A helical minibinder against a Bacillales phosphohydrolase

The site on this phosphohydrolase from Bacillales posed a problem of mixed chemistry. Its helices and loops placed hydrophobic side chains among charged and polar groups, and a binder covering such a surface has to bury the former without stranding the latter away from water. Nothing here was measured: all structures and binding effects were computed predictions.

Target sequence: MTSLFIVPESKLSVDATHYVRELSTQTLFNHLMRTYAFGYMIAQKNDLNIDMELLYLGAIMHDLGLTEPFADRERTFEIEGGEAACHFLVQHGYPIEKAEIVQKAVELHATVEAEKNQPEIALVHLGVMVDAGFRVDLFPKDLVQQIIEDYPRLGINQKMIEHFTYQLQKKNDTKLIPIIEAAKHHSHFSE

Starting binder, 64 residues: MNYRKKYLKHYIKVGKAMAKDSENAKKFFKIAKETSKNIDKMSEEEYFDAIDDLFELLILLFKE

Backbone model:
């Protein structure tokens, strides 16, 4: 079945997808793509005016700080990931003001945040929450099933618990405690 | 741990940045205020139900 969401096909988006795929396990990559799918669907369902490529880049890069090159750096994985994302995007010709919005979406994806007229930041967070099991009821079950068939979960809840536990232990990032609990208790999905 | 208060504070901040004088904004802040008032007594299920309501209302605020 053809997807109900559009994956951007610009050279920038293709290069960013390749970059993220090279750094990610299939389990993590599928989570990033489902995050985009859910964020896209929230925007479409509600007729929100969004920059679709910006949303895509924010979604697929949001866990960059959990990948091997960045996971052991000093700052929280969100900050390290956001900086890495911005650097990559500027190097590939993305306008700096848009790259900084993606950076903000990545830095803030674990908490809700919004700027007036910049729904993409909140949509990355909301997509993450849906993939964690929050408000899956917003979508028809067959649509959710199709997204998961296209991008299987492959044990993502346990994988994310492992990543977050590592970050919590290494960096004392205590905001991850409720996120770990949510991953354990609000899973709507079979793994 | 005060993670509930920290997360709710982010919702309140977003609501203040997004909200117009509307019924959805009134509902958003009413739920946020009641959740804050009861936050130490709420079960995890009650807390996440409140967050789910704020999630939906946030989306509606973007439409305004």
């Amino acid at each position: 079945m053809t997807s109900l969401f559009i994956v951007p096909e610009s050279k920038l988006s293709v290069d960013a997808t390749h970059y993220v795929r090279e750094l990610s396990t299939q389990t993590l990559f599928n989570h990033l793509m489902r995050t985009y799918a859910f964020g896209y669907m929230i925007a479409q369902k509600n007729d929100l005016n969004i920059d679709m490529e910006l949303l895509y880049l924010g979604a697929i890069m949001h866990d960059l700080g959990l990948t091997e090159p960045f996971a052991d750096r000093e700052r929280t994985f969100e900050i390290e990931g956001g900086e890495a994302a911005c650097h990559f995007l500027v190097q590939h010709g993305y306008p700096i003001e848009k790259a900084e919005i993606v950076q903000k979406a990545v830095e803030l994806h674990a908490t809700v945040e919004a700027e007036k007229n910049q729904p993409e930041i909140a949509l990355v967070h909301l997509g993450v929450m849906v993939d964690a099991g929050f408000r899956v009821d917003l979508f028809p079950k067959d649509l959710v099933q199709q997204i998961i068939e296209d991008y299987p979960r492959l044990g993502i809840n346990q994988k994310m618990i492992e990543h977050f536990t590592y970050q919590l232990q290494k960096k004392n990032d205590t905001k991850l405690i409720p996120i770990i609990e949510a991953a354990k208790h609000h899973s709507h999905f079979s793994e | 741990m005060n993670y509930r208060k920290k997360y709710l504070k982010h919702y309140i901040k977003v609501g203040k940045a997004m909200a117009k004088d509307s019924e959805n904004a009134k509902k958003f802040f009413k739920i946020a205020k009641e959740t804050s008032k009861n936050i130490d007594k709420m079960s995890e299920e009650e807390y996440f139900d409140a967050i789910d309501d704020l999630f939906e209302l946030l989306i509606l605020l973007f439409k305004e």

In the starting model, the binder's first helix lay along target residues Thr111 to Ala114, while its third helix presented Phe48, Phe55 and Phe62 to largely hydrophobic patches. Each mutant was made from and compared with the reference, meaning the best design up to that point.

E44P ranked better than the starting design. Neither glutamate nor proline at this position in the binder's third helix kept a stable contact with the target, so the contacts did not explain the gain. An effect on the binder's own conformation was possible, since proline restricts the backbone. The substitution was carried forward.

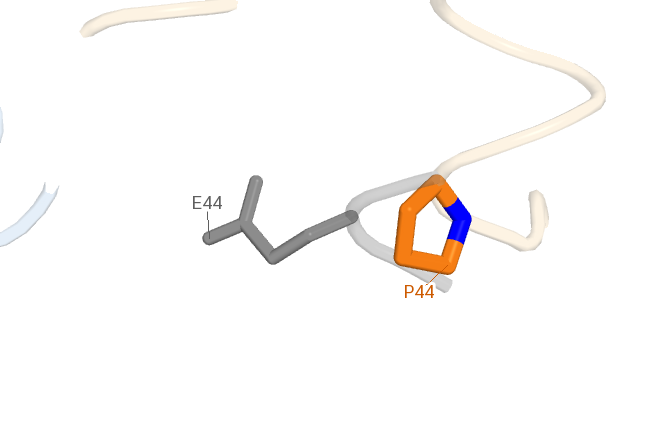
E44P, with the old side chain gray and the new one orange; target residues, blue in other close-ups, are too distant to appear. Here and below, any dashes link polar atoms that lie close in one sampled model; only those that persist from model to model count as bonds in the text.

I51Y/D52E/L58N underperformed badly in silico. In the reference, binder Ile51 rested against target Phe134, Asp52 formed a salt bridge with target Arg135, and Leu58 grazed a nonpolar patch including target Val112 and Leu126. The mutant could not be placed reliably on the target. Making two hydrophobic positions more polar may have hurt, but the three substitutions were not separated.

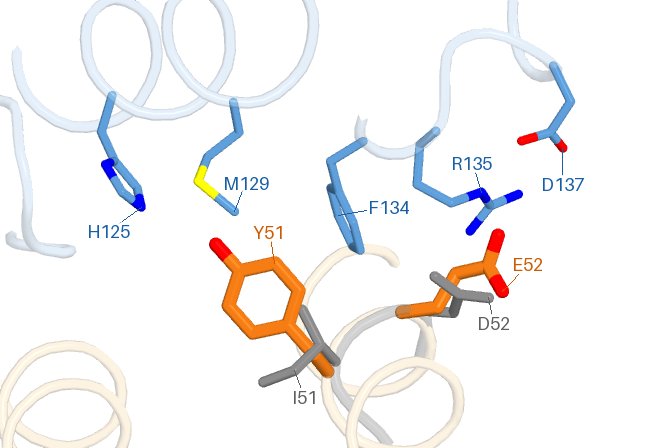
D52E and I51Y near target Met129, Phe134, Arg135 and Asp137.

K13E/F62R brought a large predicted gain and became the reference. Binder Phe62 had lain among target Leu48, Ala114, Lys116, Pro119 and Ala122. Arg62 kept the Ala122 contact and hydrogen-bonded to the backbone of target Glu115 and Asn117, a natural role for a long side chain tipped with donors. Binder Lys13 had only brushed target Glu113, and Glu13 had no lasting partner.

The binder also shifted. Its Tyr7 left target Thr111 and His125 for Pro178, its Tyr3 reached target Ile177, and its Arg4 formed a salt bridge with target Glu181. The new backbone bonds were a plausible source of the gain, although this mutant did not isolate them.

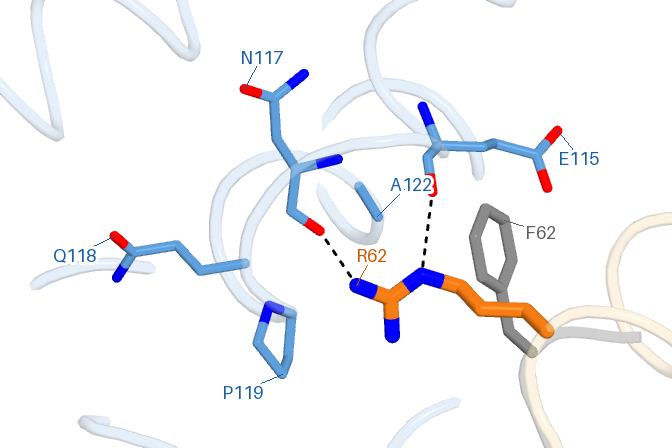
F62R with target Glu115, Asn117, Pro119 and Ala122.

With F55Y, computed binding went down sharply. Binder Phe55 had sat among target Leu126, Met129, Val130, Phe134 and Arg135, and the tyrosine mutant had no dependable binding pose. Because the only addition was a hydroxyl, this mostly hydrophobic pocket probably lacked either the room or a hydrogen-bond partner for it.

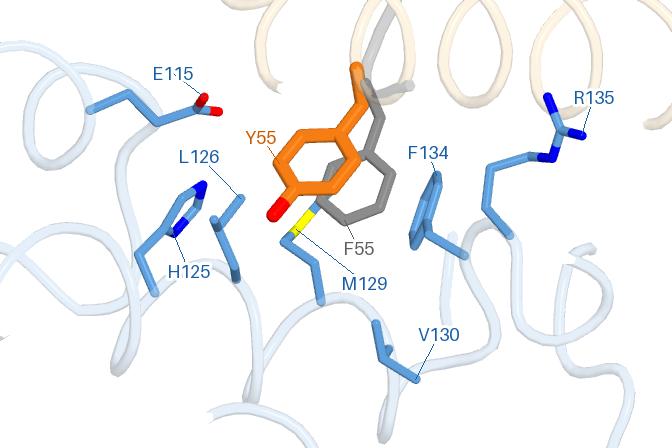
F55Y among target Leu126, Met129, Val130, Phe134 and Arg135.

R62W was far inferior by the score. Tryptophan settled against target Leu48, Pro119, Ala122, Leu123 and Leu126, but the arginine's backbone hydrogen bonds disappeared, as did the contact between binder Met18 and target Glu115. Even broad hydrophobic packing apparently could not replace the polar anchoring at this position.

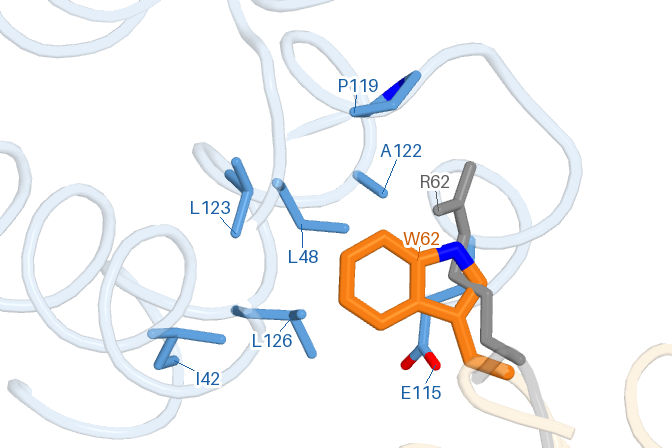
R62W beside target Leu48, Pro119, Ala122, Leu123 and Leu126.

Y3E/V14I/D52I ranked far worse. Binder Tyr3 had touched target Thr174 and Ile177, Val14 had met target Val112 and Lys116, and Asp52 had hydrogen-bonded to the backbone of target Arg135. No trustworthy complex emerged for the mutant. Glutamate is a poor match for a nonpolar contact, and an isoleucine side chain cannot hydrogen-bond, but any of the three substitutions could have contributed.

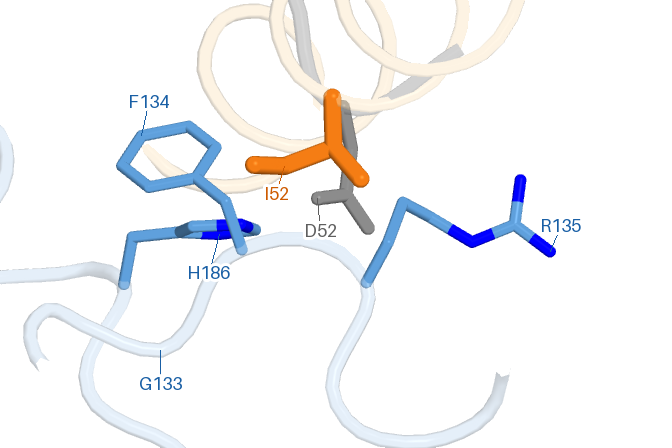
D52I with target Gly133, Phe134, Arg135 and His186.

D49L produced a large predicted loss. Binder Asp49 had made only glancing contact with target His186, yet replacing it left the binder's placement uncertain. So faint a contact did not account for the result.

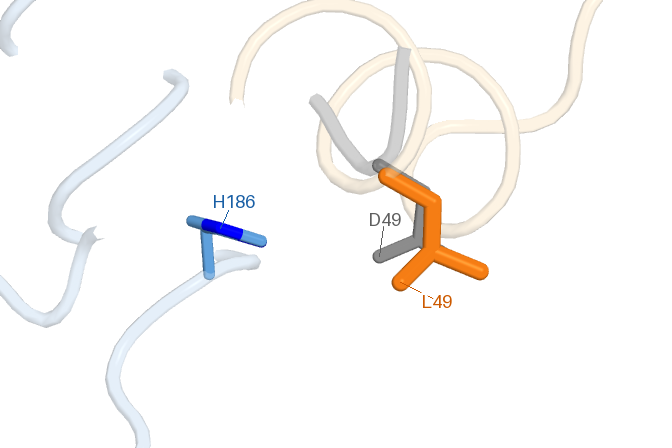
D49L next to target His186.

K9N/H10K/Y47F outperformed the reference in silico, and all three substitutions were kept. Binder His10 had scarcely reached target Val112, whereas Lys10 lay against target Glu113 and formed a salt bridge with it. Binder positions 9 and 47 had no persistent target contact before or after.

Elsewhere, binder Val14 gained contact with target Glu113, and Phe48 with target Pro178. Binder Asp52 no longer sat close to the like charge of target Asp137, although Glu13 now approached target Glu113. The new charge pair offered the simplest explanation, but H10K was never tested alone.

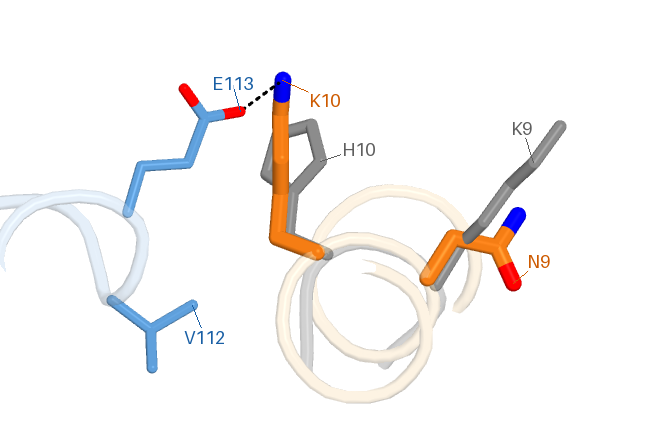
H10K and K9N with target Val112 and Glu113.

Computed binding fell steeply for R4F/P44H/R62E. In the reference, binder Arg4 paired with target Glu181, Pro44 by now rested on target Glu181 and His185, and Arg62 held the target backbone. The mutant's position could not be predicted with confidence. Neither phenylalanine nor glutamate can supply arginine's positive charge or donors, so the loss may have had several causes.

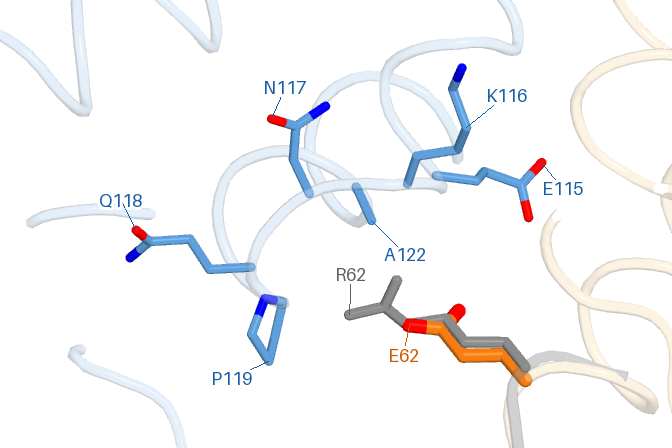
R62E near target Glu115, Lys116, Asn117 and Gln118.

E13N/P44H/D52Y also ranked far below the reference. Binder Asn13 removed the like-charge approach to target Glu113, and His44 touched target His185 but not Glu181. Tyr52 lost the aspartate's bond to the backbone of target Arg135 and reached target Leu126, Met129 and Val130, which binder Phe55 contacted in the reference.

The pose moved. Binder Asp49 took over the backbone bond, while Tyr3 lost target Thr174 and Ile177, and Arg4 lost its salt bridge. The bulky tyrosine may have pulled the binder out of register, though its effect was not isolated.

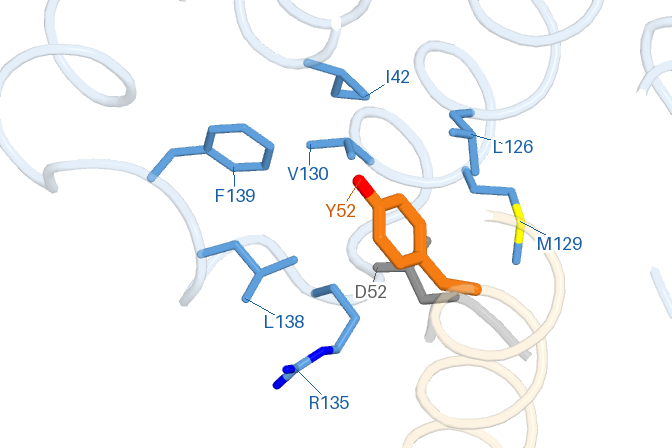
D52Y among target Leu126, Met129, Val130, Arg135 and Leu138.

V14L underperformed by a wide margin in silico. Leucine still met target Val112 and Lys116 but no longer Glu113, and binder Lys10 lost its salt bridge to that glutamate. Binder Phe55 gave up target Val130 and Phe134 and touched Glu115 instead. The slightly larger side chain seemed to disturb the seating of both contacting helices.

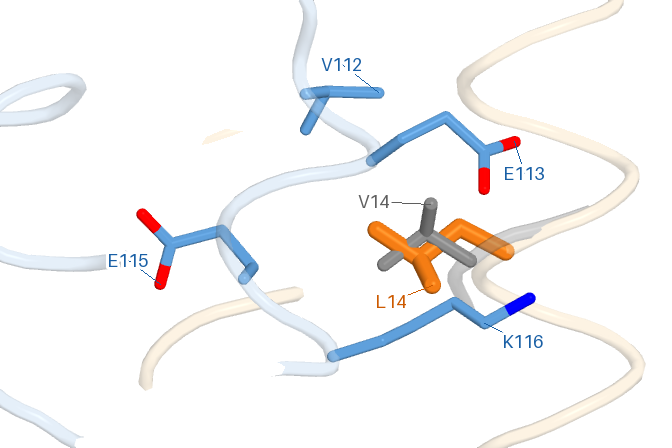
V14L beside target Val112, Glu113, Glu115 and Lys116.

P44R/F48M/R62H gave a heavy predicted loss. It replaced binder Pro44, the Phe48 ring that lay against target Phe134, Pro178, Glu181, Ala182 and His186, and the backbone-binding Arg62. No reliable arrangement of the complex was found. Histidine probably lacked arginine's reach, but the other substitutions could also have mattered.

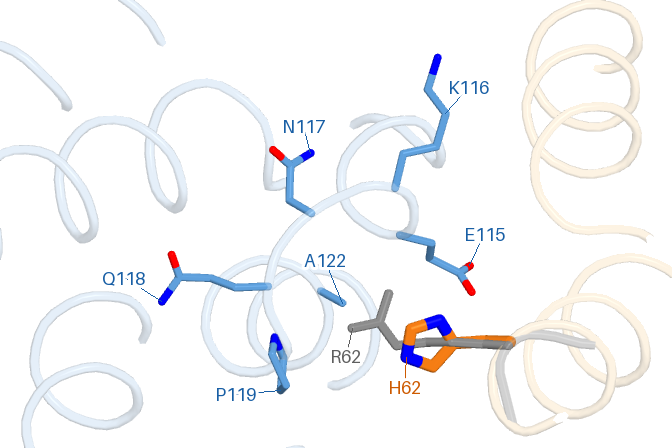
R62H with target Glu115, Asn117, Pro119 and Ala122.

By the score, V14S/F55H/E56W was greatly inferior. Binder Ser14 only skimmed target Val112 and Lys116. His55 hydrogen-bonded to target Glu115 but lost the phenylalanine's contacts with target Val130, Phe134 and Arg135. Trp56 stayed against target Arg135 and Leu138 without the glutamate's salt bridge, while binder Asp52 formed one with that arginine. The new polar interactions apparently did not repay the combined losses.

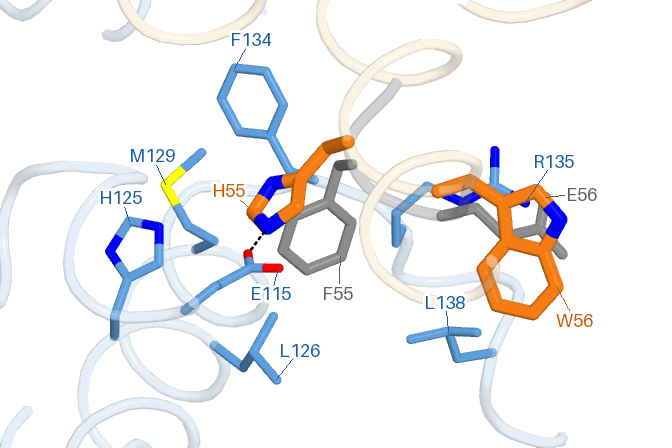
F55H and E56W near target Glu115, Leu126, Met129, Arg135 and Leu138.

F48Y/D52E left computed binding essentially unchanged, and the reference was retained. Binder Tyr48 preserved the ring's contacts and added hydrogen bonds to target Glu181 and the backbone of Pro178. Glu52 kept the aspartate's contacts, including its bond to the backbone of target Arg135. The added bonds may merely have replaced bonds to water, or the two substitutions may have offset each other.

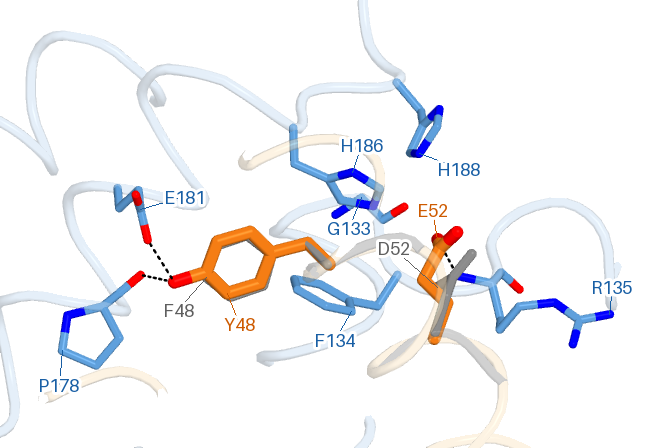
F48Y and D52E with target Phe134, Arg135, Pro178, Glu181 and His186.

R62A ranked much worse. Alanine removed the side chain that had bonded to the backbone of target Glu115 and Asn117, and the binder no longer had a well-defined place on the target. Together with R62W, this suggested that the position depended on arginine's reach and hydrogen bonding.

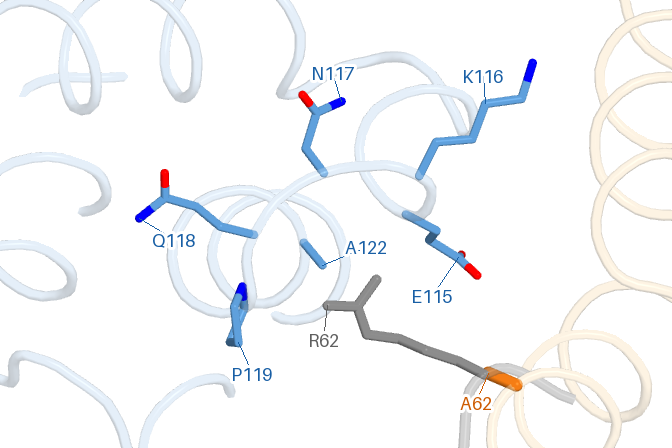
R62A near target Glu115, Lys116, Asn117 and Pro119.

F48M drove computed binding far down. Methionine retained target Phe134, Ala182 and His186 but lost Pro178 and Glu181. Binder Glu56 also lost contact with target Leu138, although Asp52 gained a salt bridge to target Arg135. A flexible chain presumably covered this surface less well than the flat ring of phenylalanine or tyrosine.

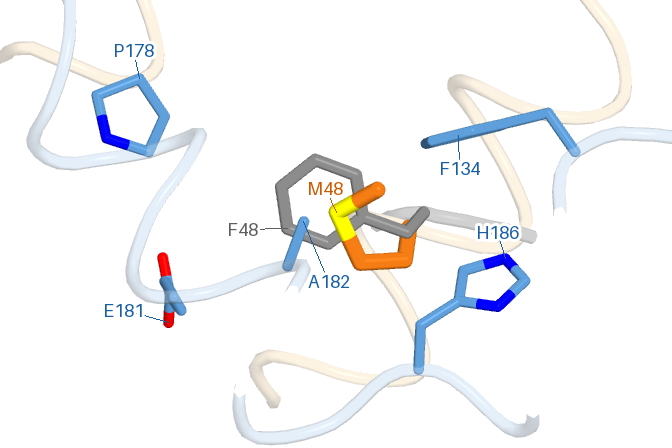
F48M among target Phe134, Pro178, Glu181, Ala182 and His186.

The best design overall was K9N/H10K/K13E/E44P/Y47F/F62R. It ranked far better than the start, and its interface was predicted with confidence.

Final binder: MNYRKKYLNKYIEVGKAMAKDSENAKKFFKIAKETSKNIDKMSPEEFFDAIDDLFELLILLRKE

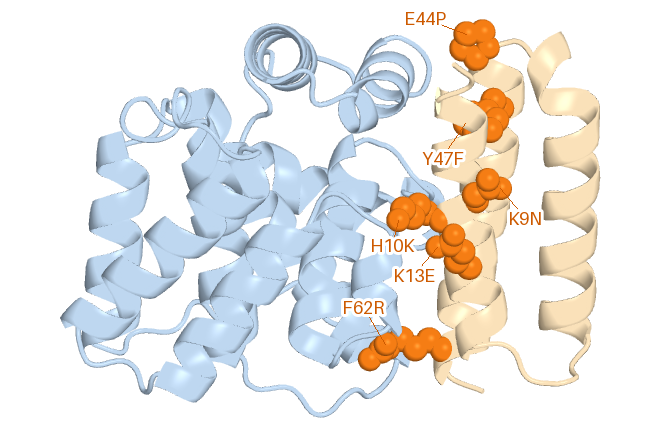
The final complex, with the target pale blue, the binder pale orange and the side chains that differ from the start as orange spheres.

Taken together, the predictions favored an interface carried mainly by the binder's third helix. They favored arginine at position 62 to reach the backbone of target Glu115 and Asn117, phenylalanine at 55 for the pocket around target Leu126, Met129 and Val130, and an aromatic ring at 48 between target Phe134 and Pro178. Acidic residues at binder positions 52 and 56 suited the surroundings of target Arg135, though neither was varied alone. On the first helix, the favored arrangement had a compact valine at 14, with Lys10 and Arg4 facing target Glu113 and Glu181, respectively.

The predictions argued against tryptophan or alanine at binder position 62, a polar ring at 55, methionine at 48 and leucine at 14. They also disfavored leucine in place of binder Asp49, despite that residue's marginal contact with the target.